Engineering a minibinder against a DUF1149 family protein

The target was a DUF1149 family protein from Enterococcus faecium.

Target sequence: MKVIREKIQVEEFSYFKISYSDGEETILSLTLKKNHEDFYELYLHVYLILENCQFVGTMSQRFSLQAENPTEERQLIYQEISFSLINELLKSFFKLIKCLVYEITEITFDEPGIKLSFIFE

Starting binder, 89 residues: DDERRRRLERLFEEAAEQAVEQLRENPGGRVRLEVYFDDDDFPFVLIIIALIITLVLRLANGDDEDDNDDFELEFRFIFKTRRREERRA

Computed backbone of the complex, before any changes:
């Protein structure tokens, strides 16, 4: 099986300079969809709560699986979506979020941006 | 580290139980999971999320006719911080 990945599409990534509210938690909501003919989409909605600000974002990645020979077209597709593939998709999301947070806070505060560490480790 | 291994096993067992129950109640429907992380889990968040998604995908793949069917799996990962309650005695 061959995996064909498309670039991440960012639908929204909004910054809010507000004080952290007691009881609010960071939430990552992921949705994995299959849309006929082995076409997949992984969606991420992020509610990121930091000490002095928060972010709300929506982004997605599309990917497909292609058979390298006719026999593979009859195989169970779910078994071909491996941990390694999911891990790579998640790394792409987290890298983008880290970059966006750093750049937006750097611009907004006019000082070095916030480096997210715990999401990447 | 045996304590971390037991915690990971519990997270996966809870995710599997949620998925099996939801699939039993609504065959062919959505699976919605809520997974809670605390400070001890932060170094492994990426790996844990990837493993949970992979596990649930395998569990949802138990029906031959579902190989070609559309599906939607939803995961909600909540990062509960203990720093306010435990940072200062």

None of these binders was made or assayed, and all structures and binding effects are computed predictions.

Design 1. With Ala60Ser/Leu73Ile in place, the target was predicted to be engaged as well as by the parent (the best design so far, here the starting binder). Helix position 60 made no stable contact before or after. Strand position 73 kept its backbone hydrogen bond to target Leu32, a bond that requires no particular side chain, although the binder shifted on the target.

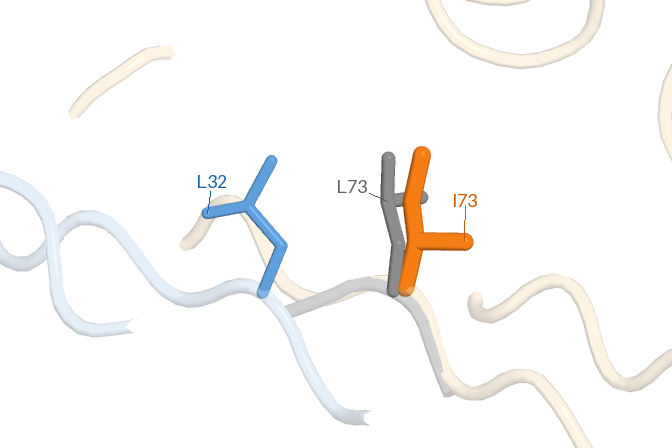
Leu73Ile beside target Leu32, with the old side chain gray, the new one orange and target residues blue. Dashes in these pictures mark polar contacts in a single prediction; the text follows the consensus of the predictions, so the two can differ.

Design 2. The Glu72Asp/Phe75Ser variant looked, in the model, like neither a better nor a worse binder than the parent. In the strand, the shorter Asp72 still touched target Lys33 but no longer Thr31. Ser75 exchanged packing against target Leu30 for an extra hydrogen bond to its backbone. The binder also shifted and gained contacts with target Ile119, perhaps offsetting the lost ring.

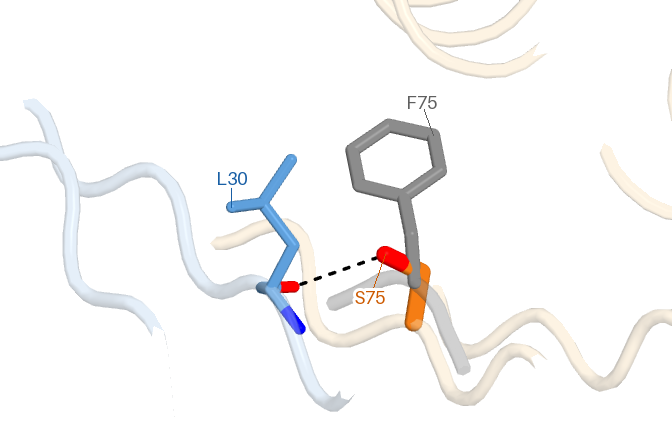
Phe75Ser beside target Leu30.

Design 3. When the binder underwent Leu51Glu/Asp67Tyr, its complex was predicted to form as readily as the parent's. Helix residue Glu51 lay against target Phe83, as leucine had, and loop residue Tyr67 kept the backbone hydrogen bond to target Lys34. Both contacts survived a change of charge.

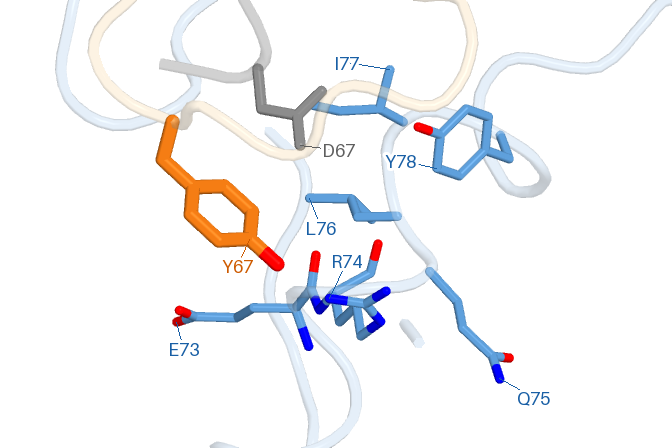
Asp67Tyr with target residues Glu73 through Tyr78.

Design 4. For the Pro43Tyr/Asp67Gln variant, predicted binding persisted essentially unchanged. Near the start of the helix, Tyr43 added a contact with target Ile119, whereas Gln67 lost the bond to target Lys34 and only grazed Gln75. Gain and loss may have cancelled.

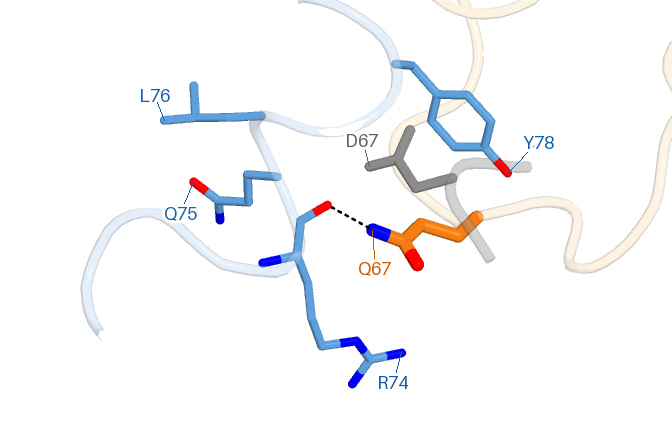
Asp67Gln near target Arg74, Gln75, Leu76 and Tyr78.

Design 5. The binder bearing Val45Ala/Leu57Val was predicted to engage the target more tightly than the parent, and it became the new parent. Both replacements shrank helix side chains. Position 45 had no stable contact in either form. Leu57 had touched target Leu32, Tyr78 and Ile81, while valine retained only Ile81. The binder shifted, bringing Leu46 against target Phe118, Thr54 against target Phe83, and Lys80 into a salt bridge with target Glu25. Less bulk may have let the helix settle better, but neither replacement was tried alone.

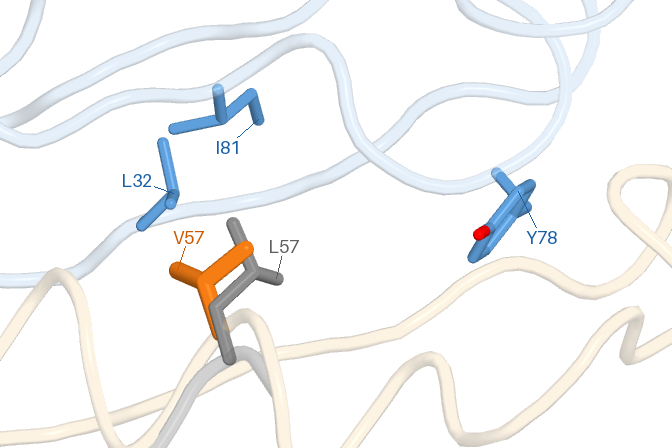
Leu57Val among target Leu32, Tyr78 and Ile81.

Design 6. With Glu74Thr/Phe75Leu, the modelled binder appeared to bind much less tightly than the parent. Thr74 gained a hydrogen bond to target Thr31. Leu75 kept the backbone bond to target Leu30 but lost the ring's packing against it, and the helix lost its new Leu46 and Thr54 contacts. Since serine had been tolerated at 75 in the starting binder, any need for the ring may have depended on the new fit.

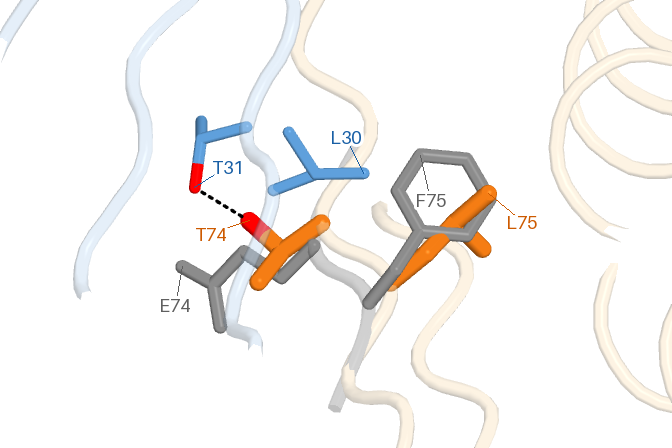
Glu74Thr and Phe75Leu opposite target Leu30 and Thr31.

Design 7. With Leu46Val/Thr81Pro in place, the target was predicted to be engaged about as well as by the parent. Val46 kept leucine's contacts with target Phe94, Phe118 and Phe120 and added Leu90, so this hydrophobic patch seemed to accept either aliphatic side chain. Pro81, in the loop after the strand, merely brushed target Glu24 and Glu25.

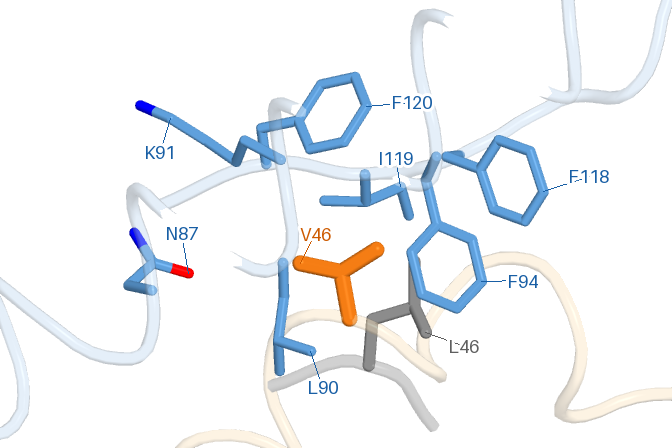
Leu46Val near target Leu90, Phe94, Phe118 and Phe120.

Design 8. The Asp70Ala/Arg76Glu variant looked like a worse binder than the parent in the prediction. Ala70 stayed against target Asn35 and His36 but lost aspartate's hydrogen bond to the His36 backbone. Glu76 rested on target Ile27, which arginine had only skimmed, while binder Ile78 lost contact with target Glu25. The missing bond or the charge reversal near the target's acidic loop could have been responsible.

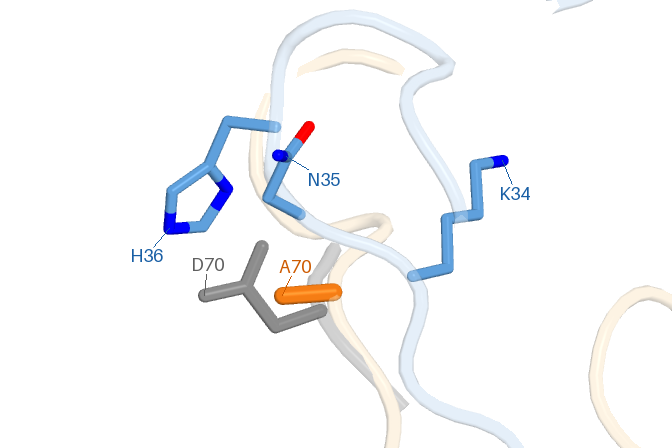
Asp70Ala beside target Lys34, Asn35 and His36.

Design 9. When the binder underwent Asp67Asn/Arg82Lys, its complex was expected to form as readily as the parent's. Neither original residue had a stable target contact in this parent. Asn67 made only glancing contact with target Lys34, and Lys82, in the last helix, made none.

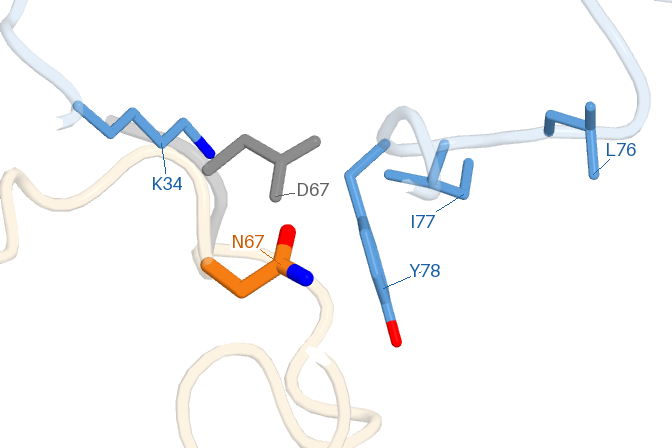
Asp67Asn near target Lys34, Leu76, Ile77 and Tyr78.

Design 10. For the Pro43Val/Leu73Met variant, predicted binding stayed about level with the parent's. Val43 kept proline's packing and backbone hydrogen bond with target Ile119 and also reached Ser117 and Phe118. Met73 preserved the backbone bond to target Leu32. The wider contact brought no evident benefit.

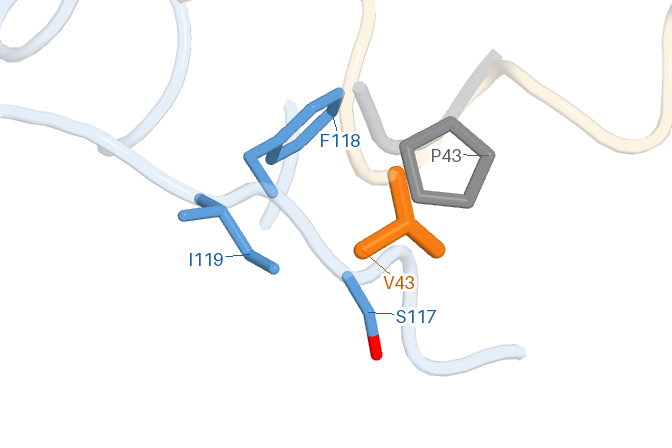
Pro43Val against target Ser117, Phe118 and Ile119.

Design 11. The binder bearing Leu73Ile/Phe79Tyr was predicted to engage the target far less tightly than the parent. Ile73 kept its bond to target Leu32, and Tyr79 kept phenylalanine's backbone bond to target Thr26 and its packing on Thr26 and Leu28. These unchanged contacts did not explain the drop, though the neighboring Lys80 lost its salt bridge. Because Ile73 had been tolerated in design 1, the added hydroxyl at 79 was the likelier cause.

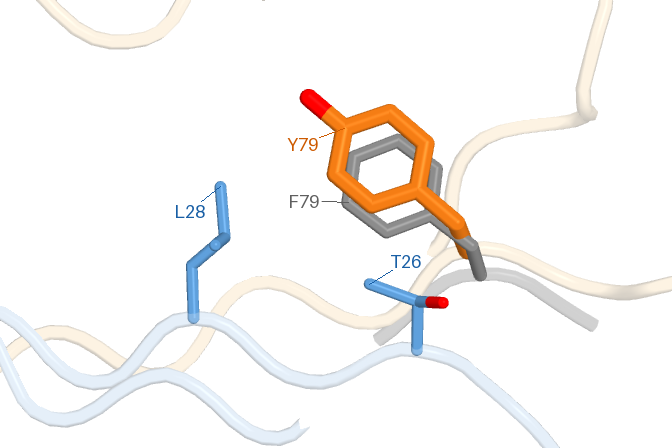
Phe79Tyr beside target Thr26 and Leu28.

Design 12. With Asp69Glu/Arg76Tyr, the binder appeared in the model to bind less tightly than the parent. Loop position 69 remained in marginal contact with target Lys34, and Tyr76 settled against target Ser29. As in design 8, binder Ile78 lost target Glu25 and binder Phe71 lost target Tyr40. Arg76 may therefore have helped position the strand despite making little contact itself.

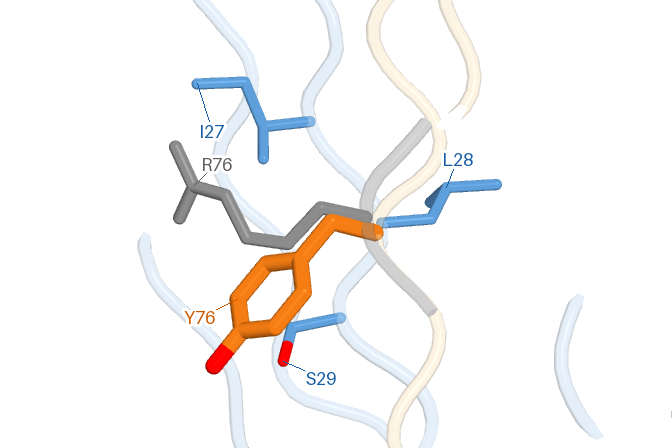
Arg76Tyr opposite target Ile27, Leu28 and Ser29.

Design 13. With Ala50Tyr/Arg83Ser in place, the target was predicted to be engaged far worse than by the parent. Ala50 had sat against Phe83 and Asn87 of a target helix. Tyrosine added Ile86, but its neighbor Ile49 lost target Leu90, suggesting that the ring crowded the two helices. Binder position 83, in the last helix, had no stable contact either way.

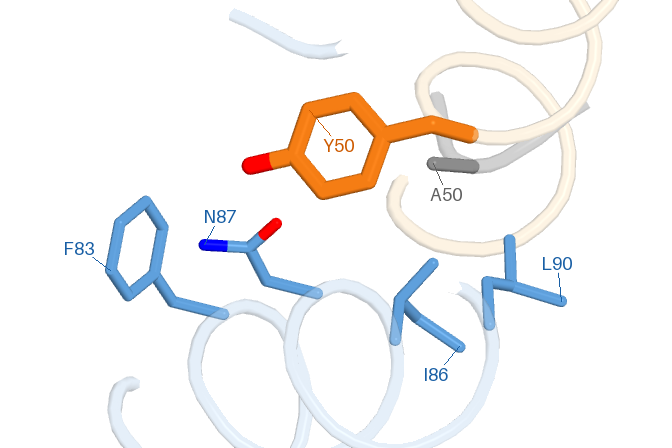
Ala50Tyr against target Phe83, Ile86, Asn87 and Leu90.

Design 14. The Ala50Leu/Arg83Gly variant looked like a much worse binder than the parent in the model. The binder shifted, leaving Leu50 without a stable contact and pulling Leu46 off all three of its target phenylalanines. Position 83 again made no contact. Together with design 13, this suggested that position 50 had room only for a small residue, although both designs also removed Arg83.

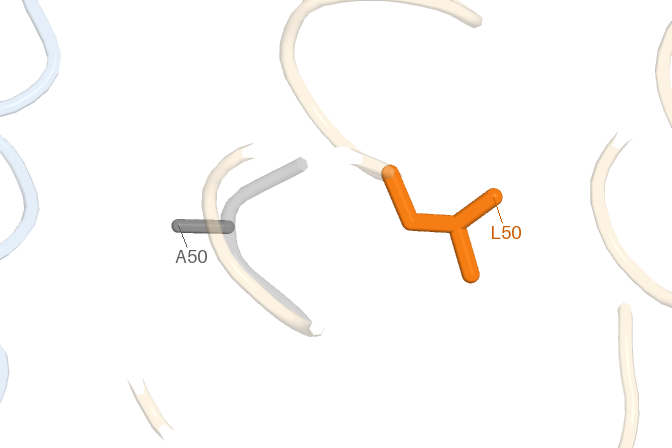
Ala50Leu, with the old binder overlaid on the new pose and no target residue near enough to draw.

Design 15. When the binder underwent Phe44Tyr/Phe77Met, its complex was predicted to form less readily than the parent's. Helix residue Tyr44 lost phenylalanine's contact with target Ile119. Strand residue Met77 kept the backbone bond to target Leu28 and touched both Leu28 and Leu30, but binder Phe75 lost its packing on Leu30. Either the polar hydroxyl or the more flexible methionine might have loosened the hydrophobic packing.

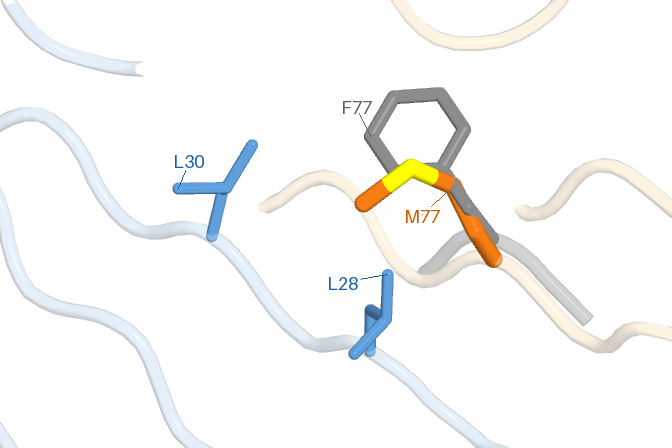
Phe77Met beside target Leu28 and Leu30.

Design 16. For the Ile49Arg/Phe75Leu variant, predicted binding deteriorated sharply. Helix residue Ile49 had rested on target Leu90, whereas arginine only grazed target Phe83. Leu75 again kept just its backbone bond, and the binder shifted, taking Leu46 off its aromatic patch. A charge probably suited the nonpolar surface at Leu90 poorly, though Leu75 may have shared the blame.

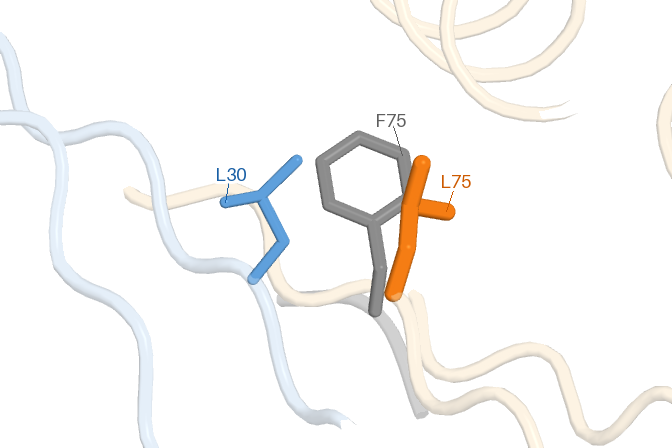
Phe75Leu beside target Leu30.

Design 17. The binder bearing Asp69Pro/Asp70Ala was predicted to engage the target more tightly than the parent, which it replaced. Pro69 formed a backbone hydrogen bond to target Lys34, which aspartate had hardly touched. Ala70 gave up its bond to target His36 but stayed against Asn35 and His36. In the helix, Val57 reached target Leu32, while Arg58 and Asn61 gained hydrogen bonds to target Ile81 and Lys34, respectively. Proline may have stiffened the acidic loop in a useful shape, although the two replacements were not separated. Ala70's success here also pointed toward Glu76 as the liability in design 8.

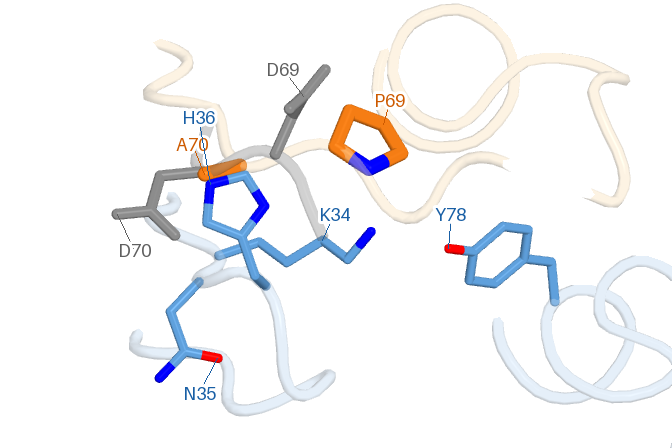
Asp69Pro and Asp70Ala near target Lys34, Asn35, His36 and Tyr78.

Design 18. With Phe42Leu/Ile49Phe, the modelled binder appeared to bind far less tightly than the parent. Leu42 still touched target Phe118, but Phe49 lay against target Leu30 instead of Leu90. Binder Pro43 and Phe44 lost their contacts with target Ile119, and Leu46 lost target Phe118. The smaller residue at 42, the larger one at 49, or both may have unseated this end of the helix.

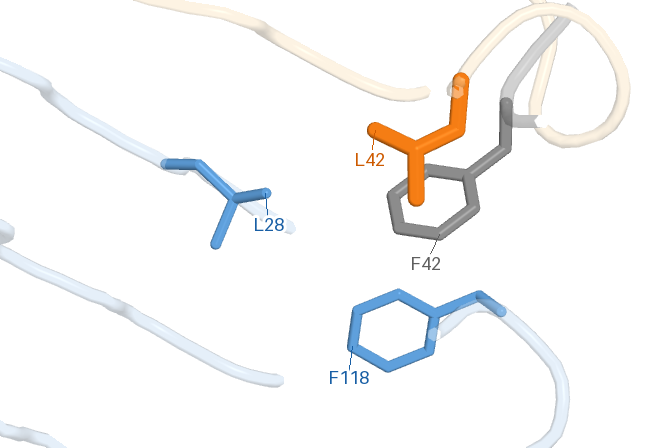
Phe42Leu near target Leu28 and Phe118, with the old binder overlaid on the new pose.

Design 19. With Leu46Val/Phe75Leu in place, the target was predicted to be engaged worse than by the parent. Val46 made the same contacts as in design 7, where it had been tolerated. Leu75 once more lost the packing on target Leu30, and binder Val57 and Arg58 lost their recent gains. All three designs containing Leu75 had fared poorly, making it the probable cause.

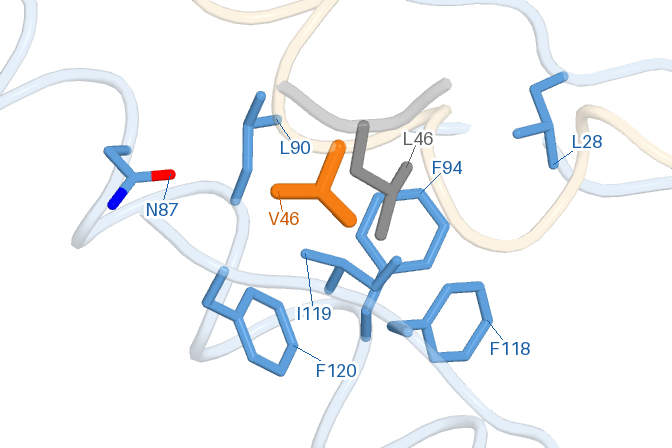
Leu46Val near target Leu90, Phe94, Phe118 and Phe120.

The best binder was design 17, which carried Val45Ala/Leu57Val/Asp69Pro/Asp70Ala. It had a confidently modelled interface and was predicted to bind far better than the starting binder.

Final sequence: DDERRRRLERLFEEAAEQAVEQLRENPGGRVRLEVYFDDDDFPFALIIIALIITLVVRLANGDDEDDNPAFELEFRFIFKTRRREERRA

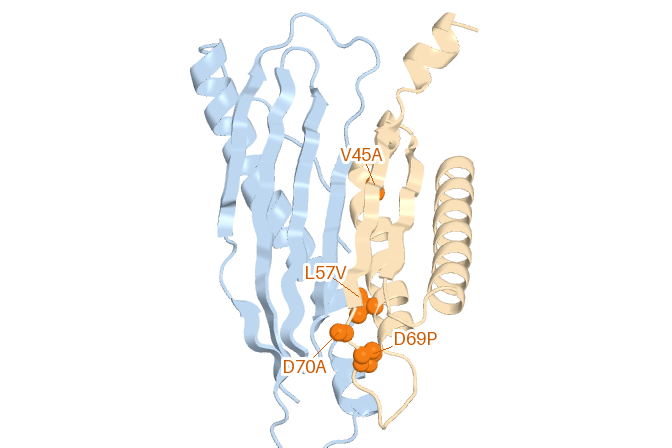
The final complex, with the target pale blue, the binder pale orange and the changed side chains as orange spheres.

The predictions favored a binder that paired a strand with the target's and laid a closely fitting helix alongside. Binder positions 71, 73, 75, 77 and 79 supplied backbone hydrogen bonds along target residues Thr26 to Lys34. Position 73 accepted several hydrophobic residues, while phenylalanine was preferred at 77 and 79 and, in the improved parents, at 75. Arg76 and the salt bridge from Lys80 to target Glu25 appeared worth keeping.

In the helix, the models favored Phe42 and Phe44 against target Phe118 and Ile119, leucine or valine at 46 in the aromatic patch, Ile49 on target Leu90, and a small Ala50 against target Phe83 and Asn87. The gains came from two pairs: the smaller Ala45 and Val57, and the uncharged Pro69 and Ala70 in the loop. Positions 43 and 67 were permissive. Although these residues were only tried in pairs, the predictions argued for avoiding bulk at 50, arginine or phenylalanine at 49, leucine at 75 and tyrosine at 79.